Mutations in a minibinder directed against a Fic/DOC family protein

The target was a Fic/DOC family protein from Bacillaceae, with the sequence MHPVEKAAVLHSKFVNIHPFIDGNGRTARLLMNLELFKSGYLPIIIEKEHRSEYYRVLDIAEVSGNYDPFANFLANYEEQELTRYNQLLQRERSVNKLDL

The starting binder, which served as the first template, had the sequence SIEDEINRKKVILYLRLLAEAIDLMKSPDPYIRKIAEAAYKEIEYYTDLKARDTFEKMPELKKEFEEIKKEAEKVINQ

Predicted complex (target, then binder):
Amino acid sequence: MHPVEKAAVLHSKFVNIHPFIDGNGRTARLLMNLELFKSGYLPIIIEKEHRSEYYRVLDIAEVSGNYDPFANFLANYEEQELTRYNQLLQRERSVNKLDL
Amino acid sequence: SIEDEINRKKVILYLRLLAEAIDLMKSPDPYIRKIAEAAYKEIEYYTDLKARDTFEKMPELKKEFEEIKKEAEKVINQ
């Protein structure tokens, strides 16, 4: 299983079990981020503008057992960050080549 | 440099994750505390490995990491 898919499944299953009276969401996000971090991905902080989509895809996973939308949500978050960083680094390297 | 700023942003994310783990280690729920403590220790380990070069270049981030480790030790030992 791809690490991002694993992180999504771990988060969704933890929330679905609902093992604690309180703190289930925060604990699930901590464990999700630990799995991402161990796998070489950046931790994800779900910003305000993405929270509605986060809850929507999490609800689909909990109600139907279909984890694909949540895993895709996480993958898109990671891809945007990695693409941004790679583009910045490539631009810097291109400028340095022109200077030589 | 752009690479240095990217690495700074990455380390700040790692430190935010450590802080979140410490906050959960203060939970009134003993099972959440146990889970959060285990997660904290793993995140600390990987942060030290992944951020080693950045800490050498940016001692202010190293200082913050050391302060976070001191706070975690207090919480674990109370």

None of the binders described here was made or assayed; all structures and effects on binding are predictions.

The first mutant changed D to S at position 23 and I to V at position 32. D23 had formed a salt bridge with target R26, and I32 had rested against target F20 and G23. As far as predicted binding went, the pair was neutral, and the template was kept. S23 hydrogen-bonded to R26 and V32 still met F20, so the shorter side chains apparently preserved enough of both interactions.

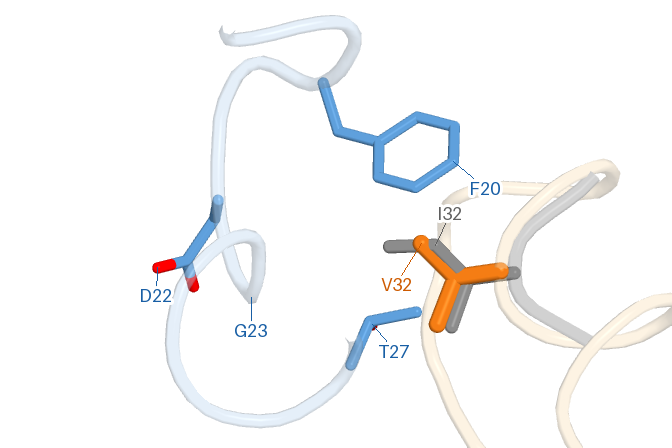
I to V at binder position 32, with the old side chain in gray, the new one in orange and target F20, D22, G23 and T27 in blue. These views use one predicted model apiece and draw its polar contacts as dashes; the text goes by what most predictions agree on, which may be fewer bonds.

The second mutant combined I to H at position 2, I to T at position 32 and K to L at position 50. These residues had touched target L88 and E92, F20 and G23, and F37, respectively. With these mutations, computed binding came out weaker than for the template. L50 retained F37, but H2 and T32 only grazed the target, and binder E20 lost its salt bridge to target R26. Replacing nonpolar packing with polar side chains may have contributed.

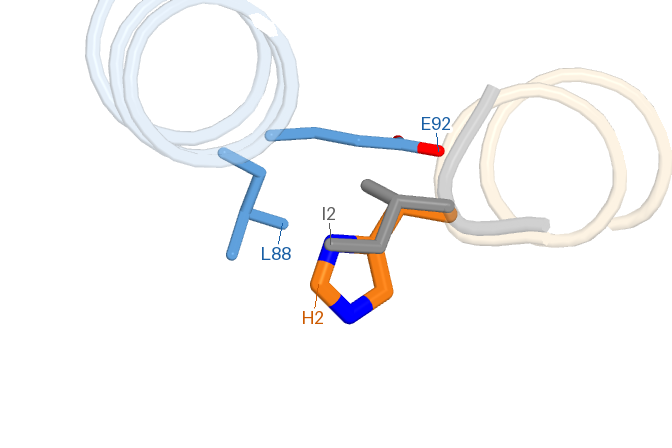
I to H at position 2, with target L88 and E92.

Next came A to E at position 21, E to L at position 42 and I to A at position 43. On the target, A21 had contacted L30, E42 had lain against L34 while pairing with K38, and I43 had contacted F37. The combination was predicted to disfavor complex formation strongly. No reliable bound arrangement emerged, although a charge beside L30 and reduced cover for F37 were plausible liabilities.

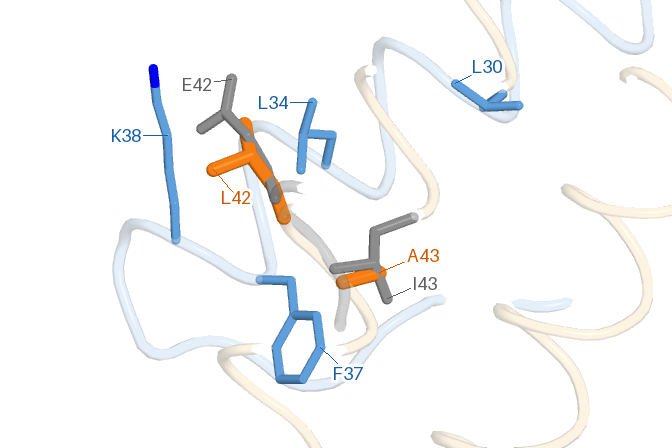
E to L at position 42 and I to A at position 43, with target L30, L34, F37 and K38.

Another mutant carried I to E at position 6, L to M at position 17 and E to K at position 20, all in the first helix. I6 had touched target Y85 and L89, L17 had touched L30, N33 and P43, and E20 had paired with R26. This binder was a far weaker predicted hit than the template. It could not be placed on the target with confidence, leaving the responsible mutation unidentified.

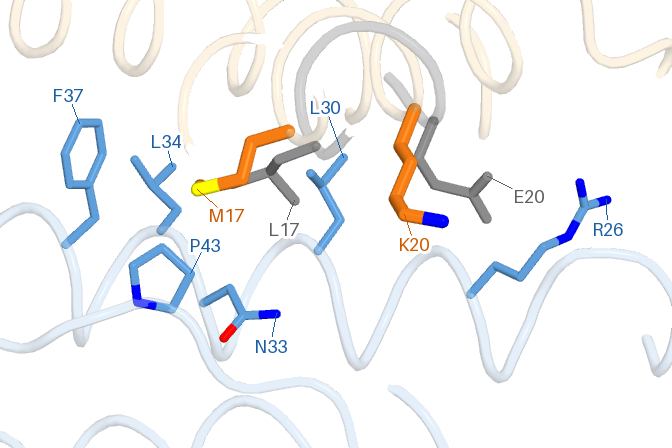
L to M at position 17 and E to K at position 20, with target R26, L30, N33, L34, F37 and P43.

S to V at position 1 altered a terminal residue that had only brushed target E92. Binding was predicted to be weakened, and the mutation was dropped. V1 made a backbone hydrogen bond to E92, which did not explain the decline.

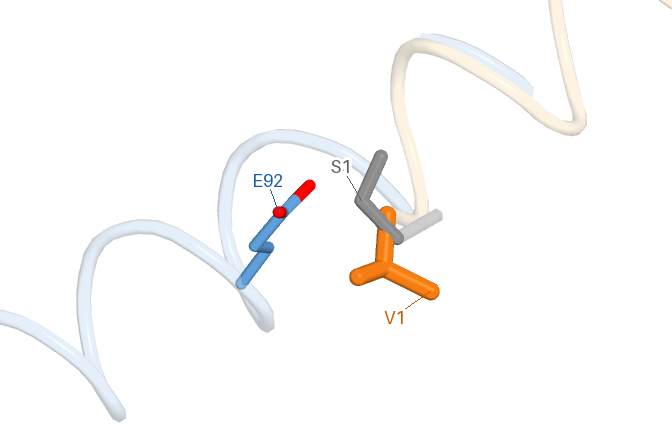
S to V at position 1, with target E92.

Y to W at position 46 enlarged a second-helix ring that had lain against target F37 and K38. The modelled binder was neither tighter nor looser, so the template stood. W46 met F37 but no longer K38, suggesting that a larger ring offered little here.

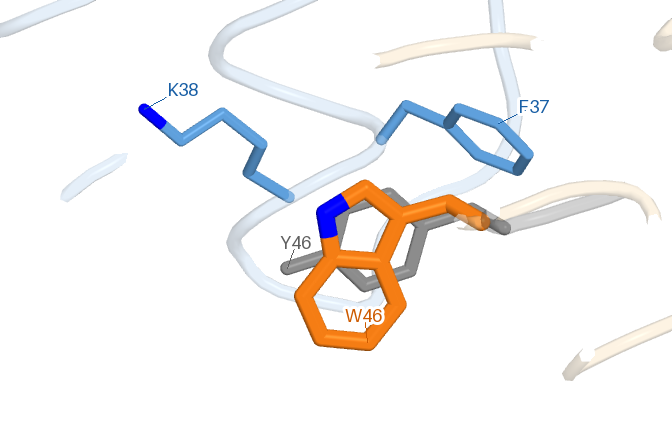
Y to W at position 46, with target F37 and K38.

The following mutant paired L to F at position 17 with Y to R at position 46. L17 had sat among target L30, N33 and P43, and Y46 against F37 and K38. For predicted binding, the pair was beneficial, and this mutant became the template. F17 kept the leucine's partners and also reached L34 and F37, while R46 kept the tyrosine's and hydrogen-bonded to the K38 backbone. Binder L13 gained target P43 and I45, although the salt bridges from binder E20 and E42 disappeared. Fuller coverage of the hydrophobic surface may have helped, but neither mutation was examined alone.

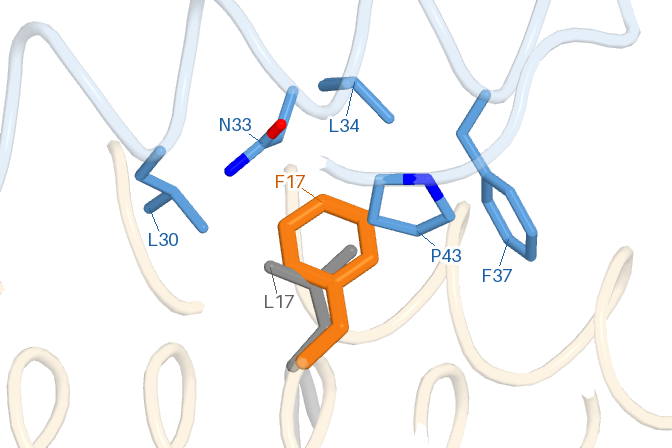
L to F at position 17, with target L30, N33, L34, F37 and P43.

K to E at position 10 was then combined with I to V at position 43. K10 had packed against target L42 and Y85, and I43 against F37. Computed binding came out much weaker than for the template. E10 kept only L42, and although V43 still touched F37, binder F17 no longer did. Shortening both side chains may have loosened the surrounding packing.

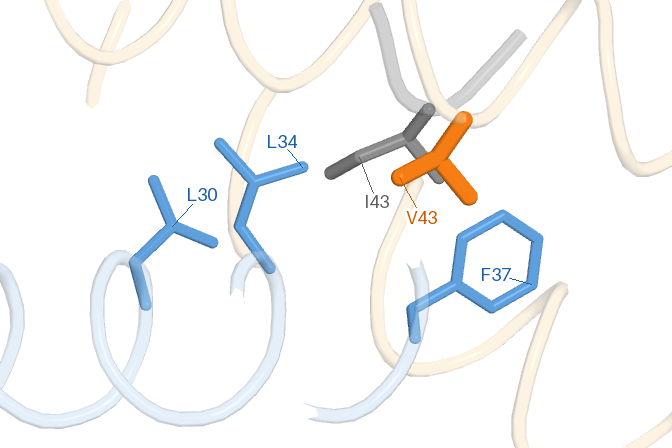
I to V at position 43, with target L30, L34 and F37.

A further mutant introduced E to K at position 20, L to V at position 24 and R to L at position 46. E20 had grazed target I45, L24 had contacted R26 and L30, and R46 had engaged F37 and K38. Complex formation was predicted to be essentially unaffected, and the template was retained. K20 packed against I45, V24 added T27, and L46 kept its packing without the hydrogen bond, while binder E42 regained its salt bridge to K38. Gains and losses may have balanced. Lysine at position 20 was thus tolerated in this setting.

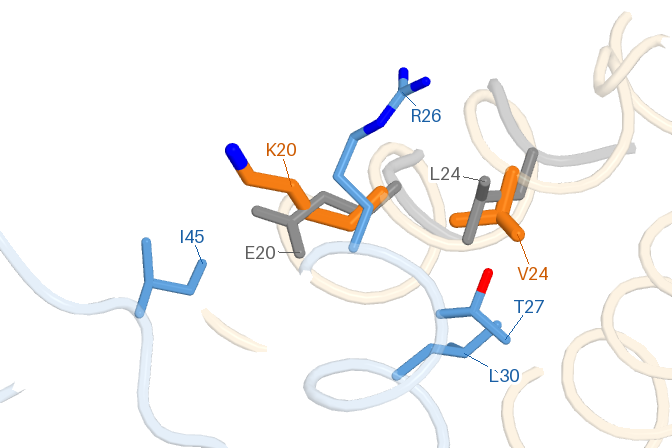
L to V at position 24 and E to K at position 20, with target R26, T27, L30 and I45.

K to Y at position 9 removed a positive charge lying near target R84, itself positive. The resulting binder was a comparable predicted hit and was not adopted. Y9 packed against and hydrogen-bonded to target E81, but binder L13 and I35 lost contacts, perhaps offsetting the gain.

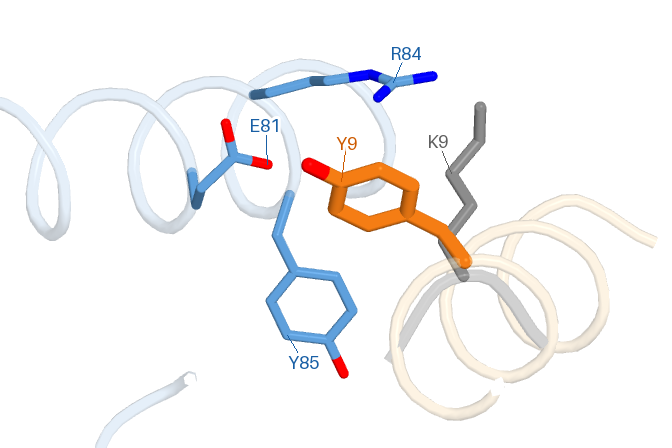
K to Y at position 9, with target E81, R84 and Y85.

The next mutant changed Y to K at position 14 and Y to F at position 31. Y14 had covered target F37 and P43, and Y31 had touched F20. The prediction was for greatly weakened binding. F31 preserved its contact, whereas K14 lost P43 and binder K50 lost F37. Exchanging a ring for a charged chain on a nonpolar surface seemed the likelier cause.

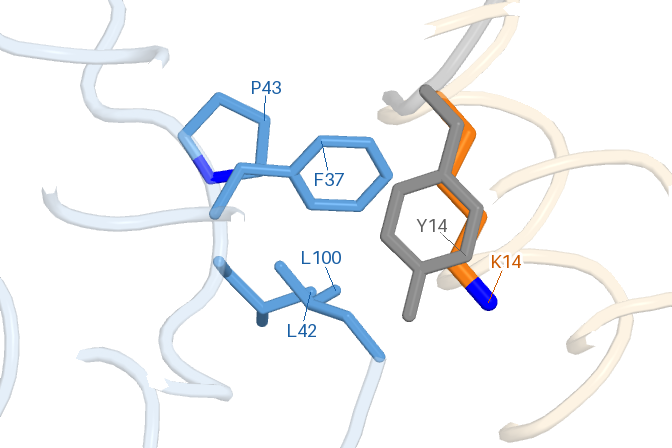
Y to K at position 14, with target F37, L42, P43 and L100.

I to Q at position 6 replaced a residue that had rested on target Y85 and L89. It was predicted to make the binder tighter and was carried into the template. Q6 had no persistent partner, and binder I2 also let go of target L88 and E92. These losses did not account for the improvement, but suggested that this end of the helix was dispensable for packing.

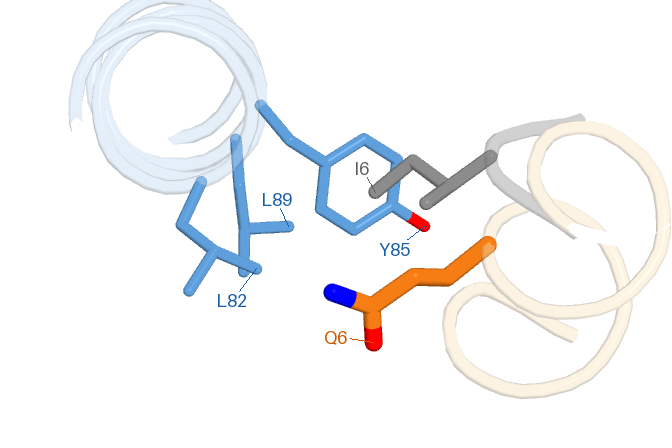
I to Q at position 6, with target L82, Y85 and L89.

E to Q at position 5, E to D at position 42 and I to L at position 43 were introduced together. E5 had made no lasting contact, while E42 had touched target L34 and I43 had touched F37. In terms of predicted binding, the set was severely detrimental. Q5 remained free, D42 kept L34, and L43 met both L34 and F37, but binder F17 lost L34. The differently branched leucine may have crowded the phenylalanine.

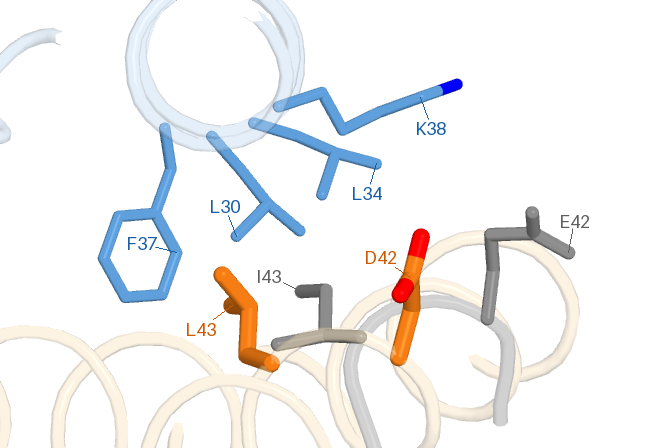
I to L at position 43 and E to D at position 42, with target L30, L34, F37 and K38.

K to Y at position 9 was repeated on the current template, where K9 had no stable partner. Computed binding came out about equal, and lysine was kept. Y9 hydrogen-bonded to target E81 and packed against E81 and Y85, and binder E5 and Q6 also gained contacts. Additional contacts in this region again seemed to count for little.

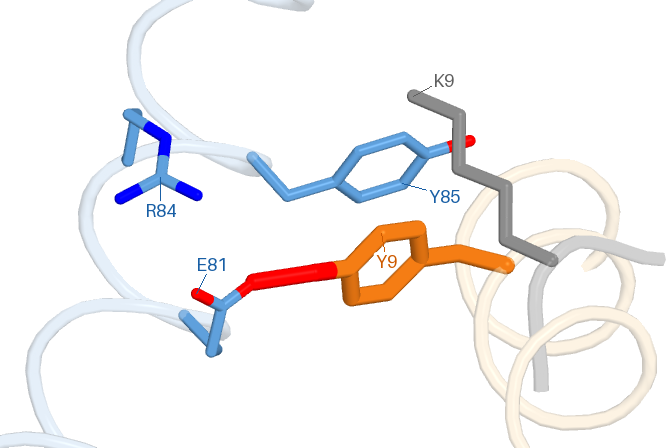
K to Y at position 9 on the template containing Q6, with target E81, R84 and Y85.

Another mutant combined L to Y at position 15, E to Q at position 20 and F to Y at position 65, in the third helix. Only E20 had consistently touched the target, at I45. The combination was predicted to favor complex formation and became the template. Q20 kept I45 and hydrogen-bonded to target N33, as suits an amide able to both donate and accept. That bond may have helped, though the tyrosines, which stayed clear of the target, could have acted through the binder's fold.

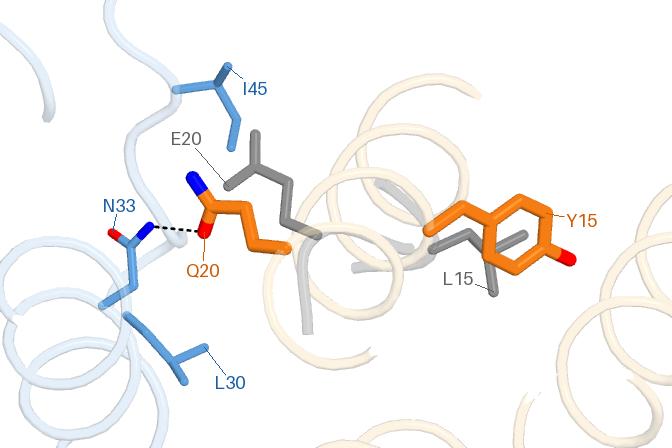
E to Q at position 20 and L to Y at position 15, with target L30, N33 and I45.

I to F at position 32 was paired with E to K at position 42. I32 had contacted target F20, and E42 had contacted L34. This binder was a much weaker predicted hit than the template. F32 left F20 for target I21, G23, N24 and T27, while binder Y31 lost F20 and L24 lost L30. K42 still touched L34. The bulky ring may have shifted the binder, and repulsion between K42 and target K38 was also possible.

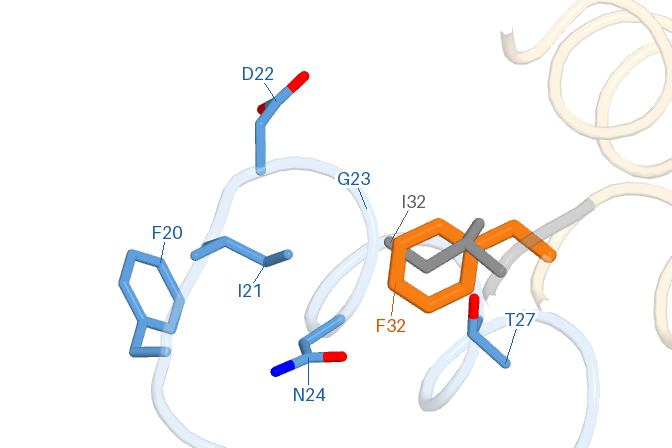
I to F at position 32, with target F20, I21, D22, G23, N24 and T27.

F to G at position 17 was combined with D to V at position 29. F17 had spanned target L30, N33, L34, F37 and P43, whereas D29, in a loop, had only skimmed F20. Predicted binding was sharply weakened, and no dependable complex was obtained. Glycine probably left a cavity and destabilized the helix, although the loop mutation may also have mattered.

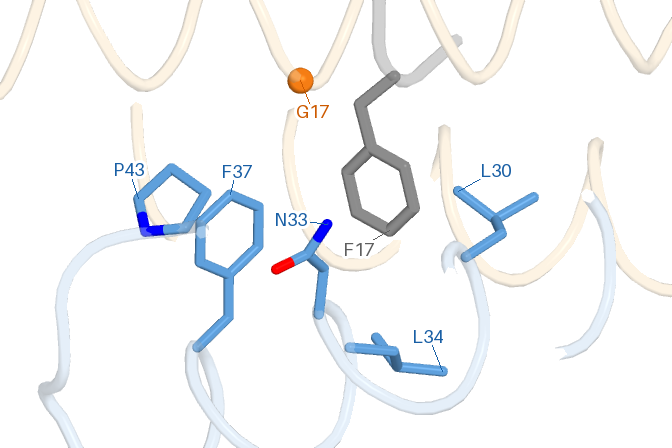
F to G at position 17, with target L30, N33, L34, F37 and P43.

The best design therefore carried Q6, Y15, F17, Q20, R46 and Y65. It was predicted to bind far better than the starting binder, with a confidently modelled interface, and its sequence was SIEDEQNRKKVILYYRFLAQAIDLMKSPDPYIRKIAEAAYKEIEYRTDLKARDTFEKMPELKKEYEEIKKEAEKVINQ

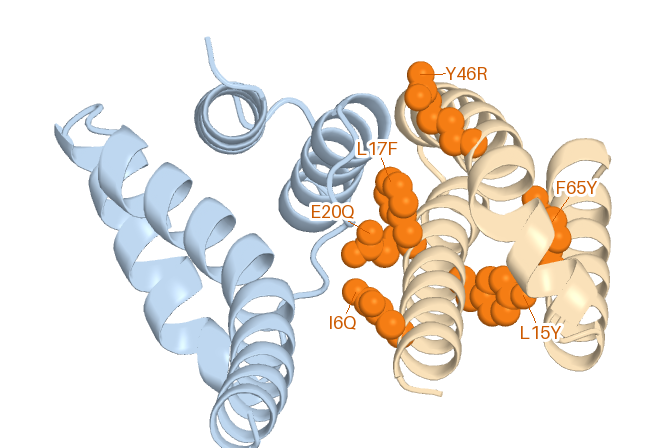
The final complex, with the target in pale blue, the binder in pale orange and side chains differing from the start as orange spheres.

Overall, the predictions favored close nonpolar coverage of target L30, L34, F37 and P43, supplied by aromatic residues at binder positions 14 and 17 and isoleucine at 43, with K10 and L13 against target L42. Near target F20, they favored Y31 beside a modest aliphatic residue at 32. Polar partners suited the margins: binder Q20 for target N33, D23 for R26 and R16 for E47. Position 46 accepted varied side chains that covered F37, and position 6 did better with glutamine than isoleucine, while extra contacts near target E81 and E92 brought no predicted gain. The changes to avoid, each seen only in combination, were removing the rings at 14 or 17, placing a bulky or polar residue at 32, putting an acid at 10 or 21, and replacing E42 or I43.